Student: The target is the Gfa-like protein from Sandaracinus amylolyticus.

Target sequence: MSASGSSSVHGRGRCLCGAVSYEVRAPMREISFCHCGMCRRVHSYAGAYTTAIADSIVLHDPSGALRWYRSSDEVQRGFCSTCGTMLFWQHDASKVRGVTAGSLEAPTGLRAGMHIHVADKGDWYEIPDDGLERRQGSFA

Starting binder sequence: QLFELFVKFLEEMAENSPKKKKNVKKLIKQHKRSLKKYENSPKLFAQYQILIFYDNSFFPDYIDELVEFFKKNHPDQYEALEEVLKNQ

Computed backbone of the complex, before any changes:
């Protein structure tokens, strides 16, 4: 991948303790709230994610704190091993990477866009009447 | 270009489900609106098309299927996808 084009920063983020930080140098999409069972276990509510081109994410991790947990056959989740902050979601075959919205520094320039996998919502909460589109799965 | 290939995939994937057809139409409209933001920047437009194509909101269920779909059924369009990826 060539970096000869724009390298402007579209966002910056970090884990809670600051051991892992990153810049995003390409556009990010609107935030999705994923209510699937894995996201509920990992994030204790829903997974709030954007995505960006994986190679546009410039990582700064001098202590080597970023670790990857394989949560399914083809998906890994990146987190800071020092403080536990979830940062990334990566499908092995994908050229884009999920980035947790909560790890982005404000102002993000992003807005919430949708709830997905609402068929798998936890039974202990209601999704607020926030006007956002709700999808039973990813797009259906 | 790449977005058009993605639209073909979505429409063919939803061909046997009226519920999926309805949702695919909404998704296509949403992505067209998002792409319009970048229409005057060829680099950002291409980057956003790649983002849409691989968007992980759909990818756990469909990325291998998407790749196999284009390799088998649309080989010329699969070659075009590879060319776009090489120019990143």
């Amino acid at each position: 991948m060539s970096a000869s084009g724009s390298s402007s920063v579209h966002g910056r983020g970090r884990c809670l303790c600051g051991a892992v930080s990153y810049e995003v140098r390409a556009p990010m999409r609107e935030i999705s709230f994923c209510h699937c069972g894995m996201c509920r276990r990992v994030h204790s509510y829903a997974g709030a994610y954007t995505t960006a081109i994986a190679d546009s994410i410039v990582l700064h991790d001098p202590s080597g704190a970023l670790r990857w947990y394989r949560s399914s056959d083809e998906v890994q989740r990146g987190f800071c091993s020092t403080c536990g902050t979830m940062l990334f979601w990566q499908h092995d075959a994908s050229k884009v990477r999920g980035v947790t919205a909560g790890s982005l520094e404000a102002p993000t320039g992003l807005r919430a866009g949708m709830h997905i996998h609402v068929a798998d919502k936890g039974d202990w909460y209601e999704i607020p009447d926030d006007g956002l589109e709700r999808r039973q799965g990813s797009f259906a | 270009q790449l977005f058009e290939l993605f639209v073909k995939f979505l429409e063919e994937m939803a061909e046997n489900s009226p519920k999926k057809k309805k949702n695919v139409k909404k998704l296509i409209k949403q992505h067209k609106r998002s792409l319009k933001k970048y229409e005057n920047s060829p680099k950002l437009f291409a980057q956003y098309q790649i983002l849409i194509f691989y968007d992980n909101s759909f990818f756990p269920d469909y990325i291998d299927e998407l790749v196999e779909f284009f390799k088998k059924n649309h080989p010329d369009q699969y070659e075009a996808l590879e060319e776009v990826l090489k120019n990143q």

All structures and binding outcomes here are computed predictions, not measurements.

Is the binder variant with N23→S, K43→L and Y54→N worth pursuing for binding?

Tutor: No, it is predicted to bind far worse, so the starting design stays. There, binder N23 hydrogen-bonds to the backbone of target F139, while binder Y54 lies against target S94, K95 and V96. Binder K43 has no lasting contact. Smaller side chains at 23 and 54 may give up useful contact, but the variant has no reliable placement to confirm that.

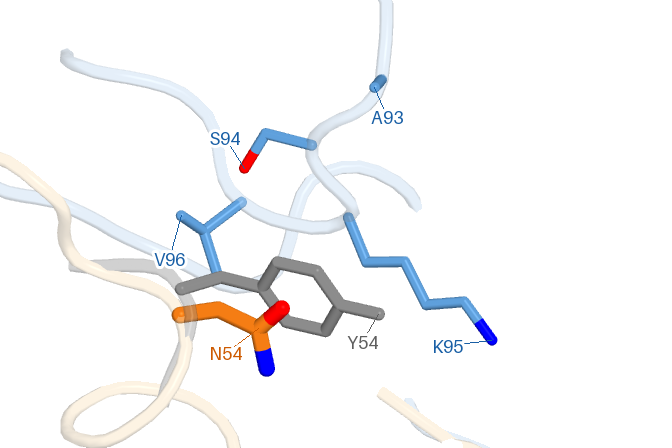
Binder Y54→N near target S94, K95 and V96, with the old side chain gray, the new one orange and target residues blue. Dashes in these pictures mark polar contacts in a single prediction; the text goes by what most predictions agree on, which may be fewer bonds.

Student: True or false: the variant with Q30→M, F58→S and F59→L binds less tightly than the starting design.

Tutor: True, far less tightly in the prediction. Binder Q30, in helix 2, hydrogen-bonds to target R135, which methionine is poorly suited to do. The two loop phenylalanines make little or no target contact, though they might support the binder's own shape. The variant's position is uncertain, and no substitution can be singled out.

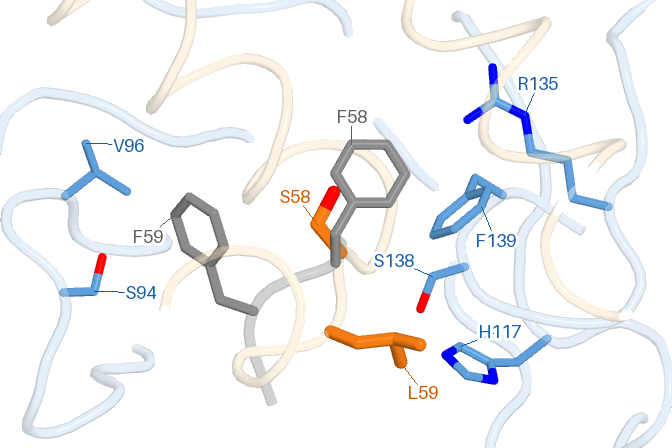
Binder F58→S and F59→L, overlaid on the earlier pose, with target R135, S138 and F139.

Student: Is it true that K43→E with Q47→V would leave binding unaffected?

Tutor: No, predicted binding rises, and this becomes the best design so far. Both sit in helix 3. Position 43 has no steady contact either way, while V47 keeps the glutamine's contact with target P27 but loses target I53. A compact hydrophobic side chain plausibly suits that proline ring, though the charge reversal may also contribute.

The binder shifts too: its Q30 gains target M114 and its H31 gains target R29, while its R33 nears the like-charged target R111. Binder V24 and I50 lose their packing, and binder Y54 its backbone hydrogen bond.

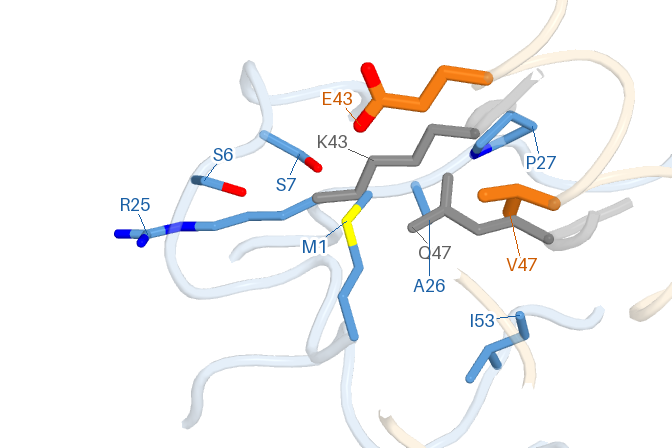
Binder Q47→V and K43→E, with target A26, P27 and I53.

Student: Keeping E43 and V47, I'm curious whether R33→A with K37→Q holds the target more firmly.

Tutor: No, the modelled hold is far weaker, with no dependable pose. Both substitutions remove positive charges from helix 2. Binder K37 only grazes target G109, but binder R33 rests against target R111. Arginines can stack despite their like charges, so alanine may sacrifice useful packing.

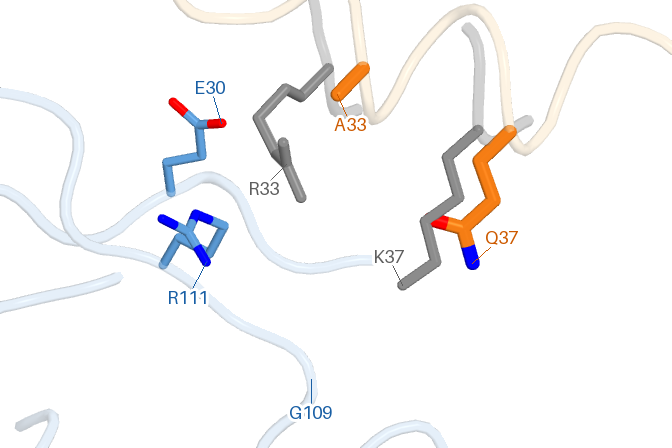
Binder R33→A and K37→Q, with target E30, G109 and R111.

Student: Is the variant with K26→H, D55→L and N87→I worth pursuing?

Tutor: No, it is expected to bind far worse, and it cannot be placed with confidence. In the best design so far, binder loop residue D55 forms a salt bridge with target R29 and a hydrogen bond with target T51. A leucine side chain can make neither. That is a plausible cost, although binder K26 and N87 also have contacts at stake, with target R135 and M1 respectively.

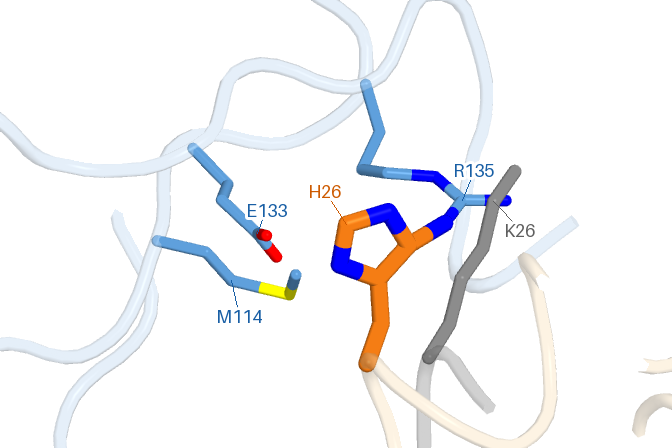
Binder K26→H, with target M114, E133 and R135.

Student: True or false: the variant with R33→Q and N87→Q binds less tightly than the best design so far.

Tutor: True, computed binding is far weaker. Binder Q33 loses the contact with target R111, and position 87 trades packing on target M1 for a faint touch on target D55. The pose shifts, separating binder H31 and Y48 from target R29. Again, relieving a like-charge pairing comes with no net benefit.

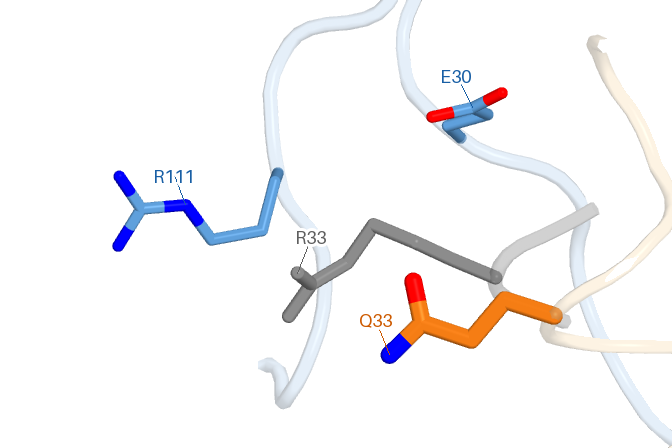
Binder R33→Q, with target E30 and R111.

Student: Would L27→V, D55→P and N87→E leave binding unaffected?

Tutor: No, predicted binding drops sharply. Binder P55 keeps none of the aspartate's contacts with target R29, T51 and V96, while binder V27 and E87 only skim the target. The binder moves and picks up other contacts, but its H31 leaves target R29. Proline removes a charge and constrains the loop backbone, and either could hurt.

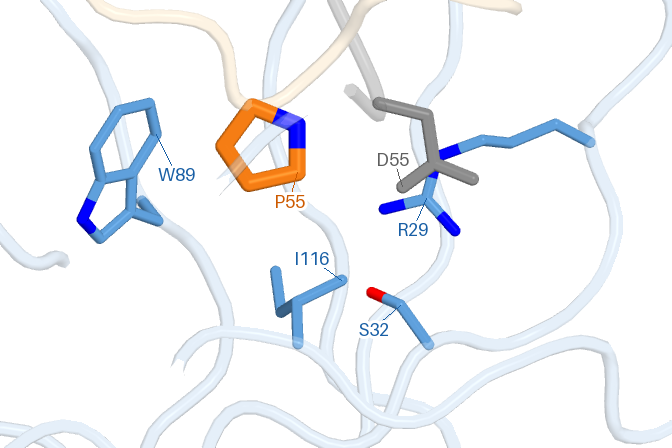
Binder D55→P, with the old binder overlaid on the new pose, and target R29, S32 and W89.

Student: I wonder whether E43→M, L51→A and F58→W leave the target more firmly bound.

Tutor: No, far less firmly by prediction, and no clear pose emerges. Binder L51, in helix 3, nestles among target M28, T51, A52 and V96, a largely nonpolar patch that alanine is probably too short to fill. Binder E43 has no steady partner, but enlarging binder F58, which touches target A140, could add to the loss.

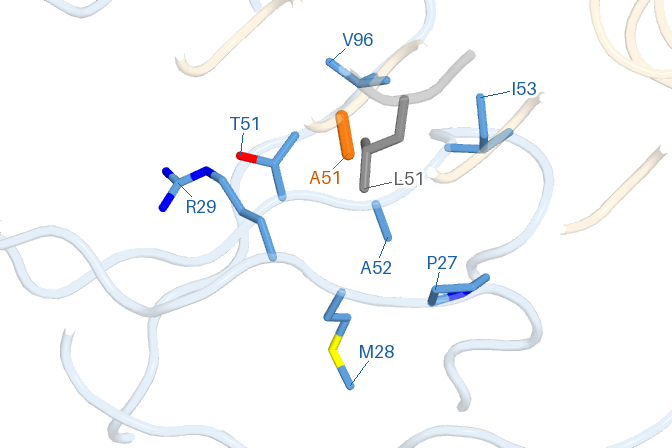
Binder L51→A, with target M28, T51, A52 and V96.

Student: Is the variant with N23→Y and L51→N worth pursuing?

Tutor: No, its modelled binding is far worse, and its placement is unresolved. Binder N23 only brushes target A140 beforehand. At binder position 51, asparagine is closer to leucine in size than alanine is, but it is polar. Together, these variants suggest that the patch needs hydrophobic bulk, though neither changes position 51 alone.

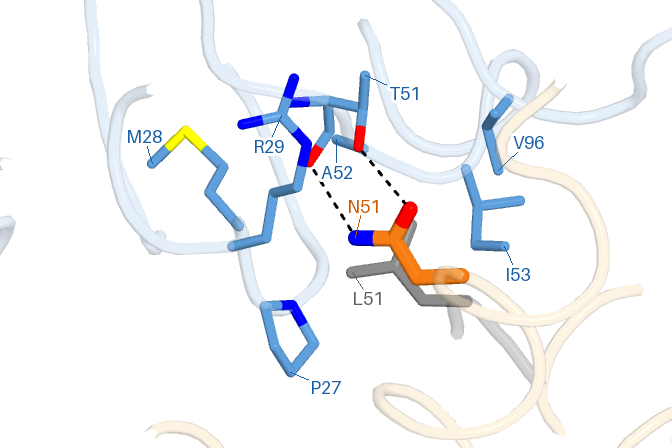
Binder L51→N, with target M28, T51, A52 and V96.

Student: True or false: the variant with E43→W and K86→E binds less tightly than the best design so far.

Tutor: True, it is predicted to bind far less tightly. Neither binder E43 in helix 3 nor K86 in helix 5 touches the target consistently, and the variant has no trustworthy pose. The contacts don't explain this result.

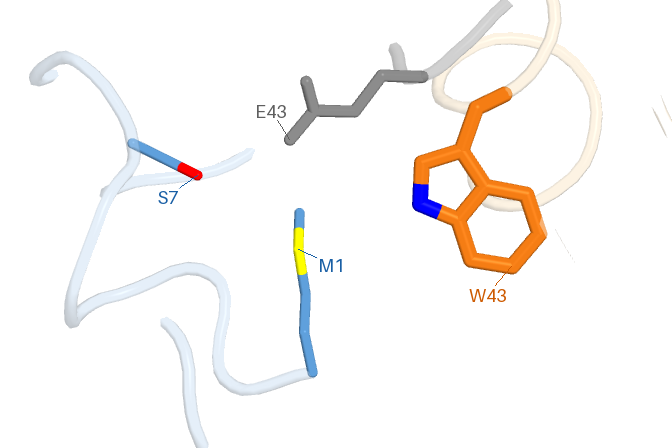
Binder E43→W, overlaid on the earlier pose, with target M1 and S7.

Student: Is it true that Q30→F, Y54→Q and N87→A would leave binding unaffected?

Tutor: No, predicted binding rises greatly, making this the best design so far. Where binder Q30 touches target M114 and F139, F30 lies against target R29, E30, G113 and M114. Its flat ring may suit the methionine, the exposed glycine backbone and the carbon stems of the charged residues. Binder K26 also gains a salt bridge with target E133.

Meanwhile, binder Q54 keeps target K95 but loses target V96, and binder A87 lets go of target M1. F30 therefore looks the likeliest contributor, but the gain belongs to all three together.

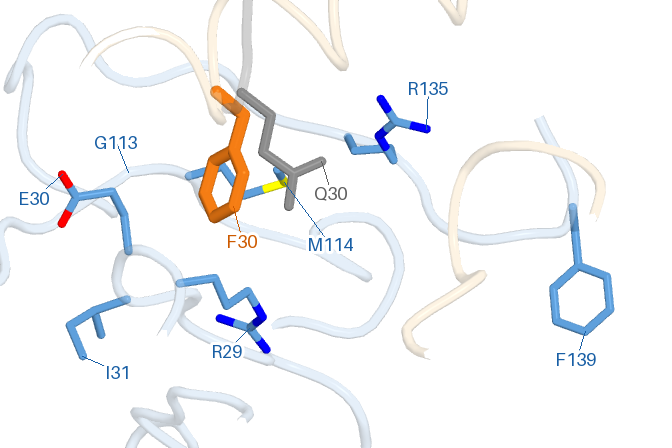
Binder Q30→F, with target R29, E30, G113 and M114.

Student: With those three carried forward, I'm curious whether R33→K, L44→F and Q88→I give a firmer hold.

Tutor: No, the computed hold is far weaker, with no settled pose. Binder R33 now makes a salt bridge with target E30, hydrogen-bonds to the backbone of target G109 and leans on target R111. Lysine keeps the charge but lacks arginine's flat, branched tip. Phenylalanine might also crowd target H10 and P27, where binder L44 fits. Binder Q88 makes only glancing contact.

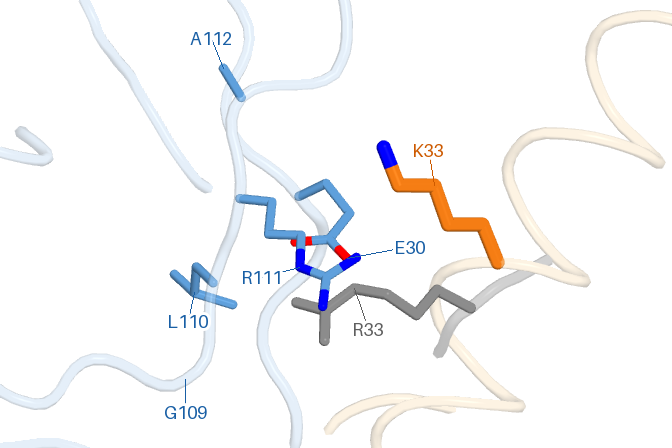
Binder R33→K, overlaid on the earlier pose, with target E30, G109 and R111.

Student: Is the variant with V47→L, D55→S and F58→Y worth pursuing?

Tutor: No, it is expected to bind far worse. Serine cannot replace binder D55's salt bridge with target R29, and leucine may fit target P27 less neatly than binder V47 does. Binder F58 has no stable target contact to lose. Without a reliable pose for the variant, the cause remains an inference.

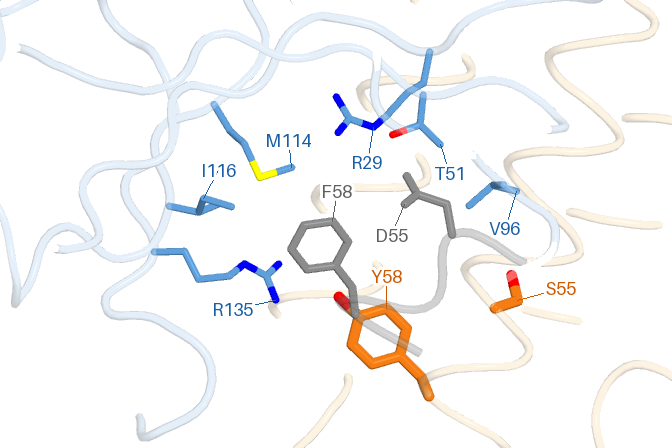
Binder D55→S and F58→Y, overlaid on the earlier pose, with target R29, T51 and V96.

Student: True or false: the variant with K26→R, S34→L and D76→E binds less tightly than the best design so far.

Tutor: True, predicted binding is far weaker, and the placement is uncertain. Binder K26 pairs with target E133 close to the positive target R135, where arginine's broader tip may fit poorly. Binder S34 lightly touches target M28 and E30, so leucine could be too bulky there. Binder D76 has no regular contact.

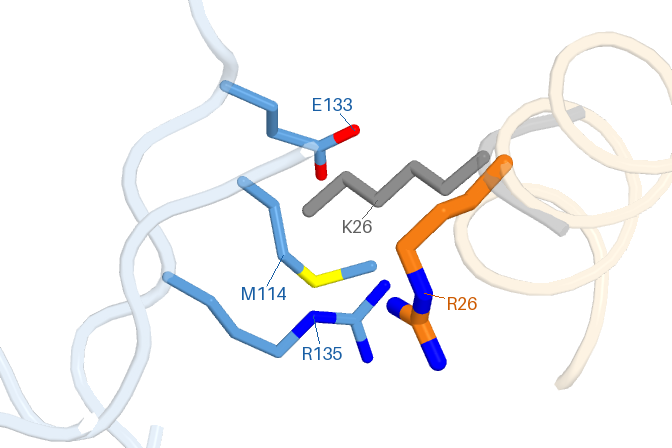
Binder K26→R, overlaid on the earlier pose, with target M114, E133 and R135.

Student: Would N23→H, K26→R and S34→L leave binding unaffected?

Tutor: No, modelled binding falls steeply, and the binder sits in a different pose. Its H23 rests on target A140, whereas N23 grazes target R135. Binder R26 lacks the salt bridge to target E133, and binder L34 finds no lasting partner. The histidine's new contact apparently doesn't compensate.

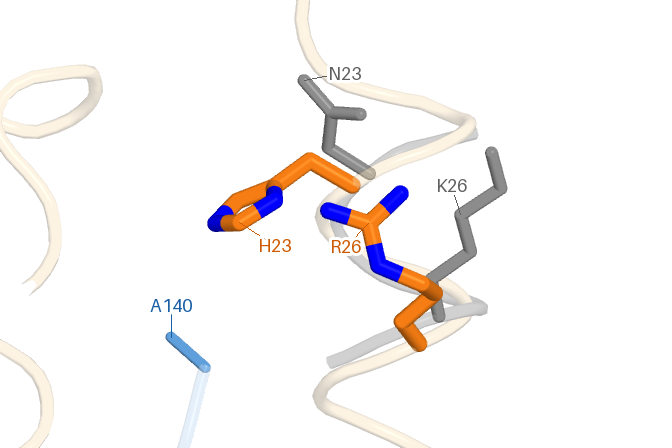
Binder K26→R and N23→H, with the old binder overlaid on the new pose, and target A140.

Student: I'd like to know whether K26→R and S34→L alone leave the target more firmly bound.

Tutor: No, far less firmly in the prediction, with no convincing pose. This helix 2 pair is thus enough for a large loss without the substitutions at 23 or 76. It doesn't distinguish a disturbed bridge to target E133 from crowding near target M28 and E30.

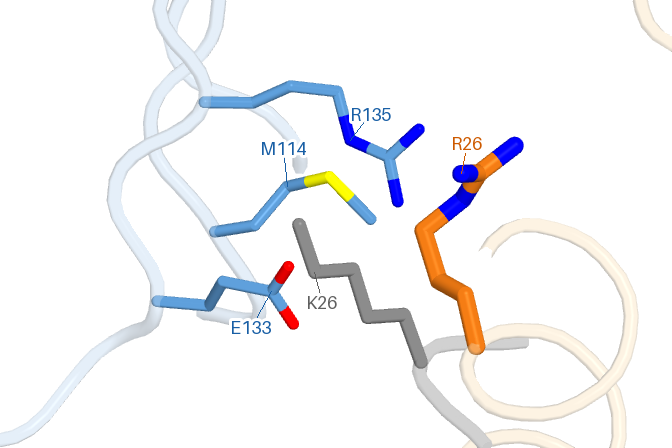
Binder K26→R, overlaid on the earlier pose, beside target M114, E133 and R135.

Student: Is the variant with K26→R and V47→Q worth pursuing?

Tutor: No, it is predicted to bind far worse. Binder R26 still touches target E133, but without the salt bridge, and binder Q47 still meets target P27. As the pose shifts, binder K37 gains a hydrogen bond to target G109, but binder R33 loses target G109 and R111, and binder H31 loses target R29. Either substitution could be unsettling helix 2's fit.

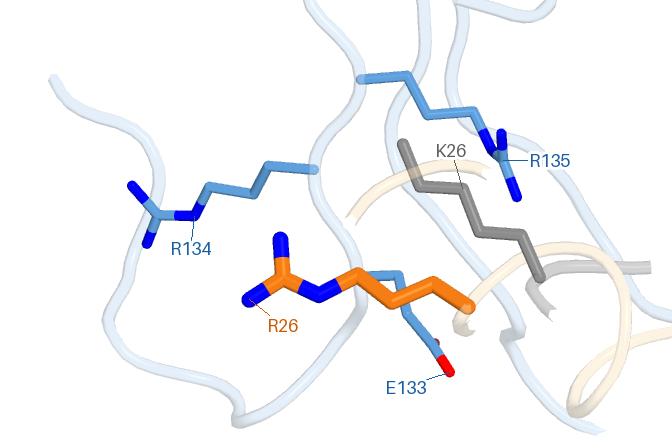
Binder K26→R, with target E133, R134 and R135.

Student: Which design is best overall?

Tutor: The one carrying Q30→F, K43→E, Q47→V, Y54→Q and N87→A. It has a confidently modelled interface and is predicted to bind far better than the start.

Its sequence is: QLFELFVKFLEEMAENSPKKKKNVKKLIKFHKRSLKKYENSPELFAVYQILIFQDNSFFPDYIDELVEFFKKNHPDQYEALEEVLKAQ

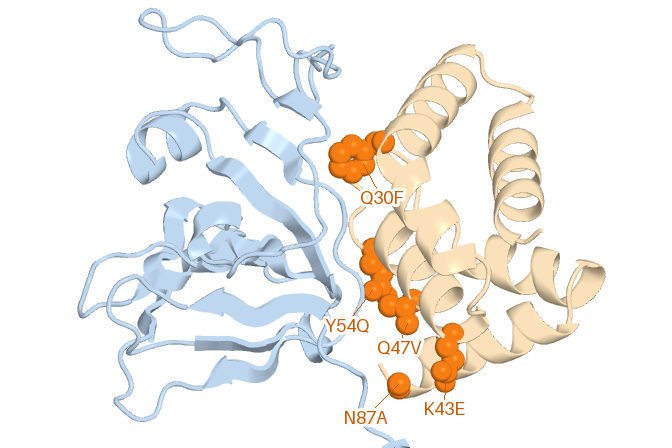
The whole final complex, with the target pale blue, the binder pale orange and side chains that differ from the start as orange spheres.

Student: What does this target want from a binder?

Tutor: On binder helix 2, the predictions favor lysine at 26 for target E133, an aromatic ring at 30 against target R29, E30, G113 and M114, and arginine at 33 for target E30, G109 and R111. On helix 3, they favor moderately sized hydrophobic side chains: binder L44 and V47 around target P27, and binder L51 against target M28, T51, A52 and V96. In the following loop, they favor aspartate at 55 to pair with target R29, which binder H31 and Y48 also touch.

They argue against removing that acid, making binder position 51 small or polar, replacing binder R33, or combining arginine at 26 with leucine at 34. Every variant changes several residues, so each single-position preference is an inference, but keeping a charge does not guarantee keeping its predicted contacts.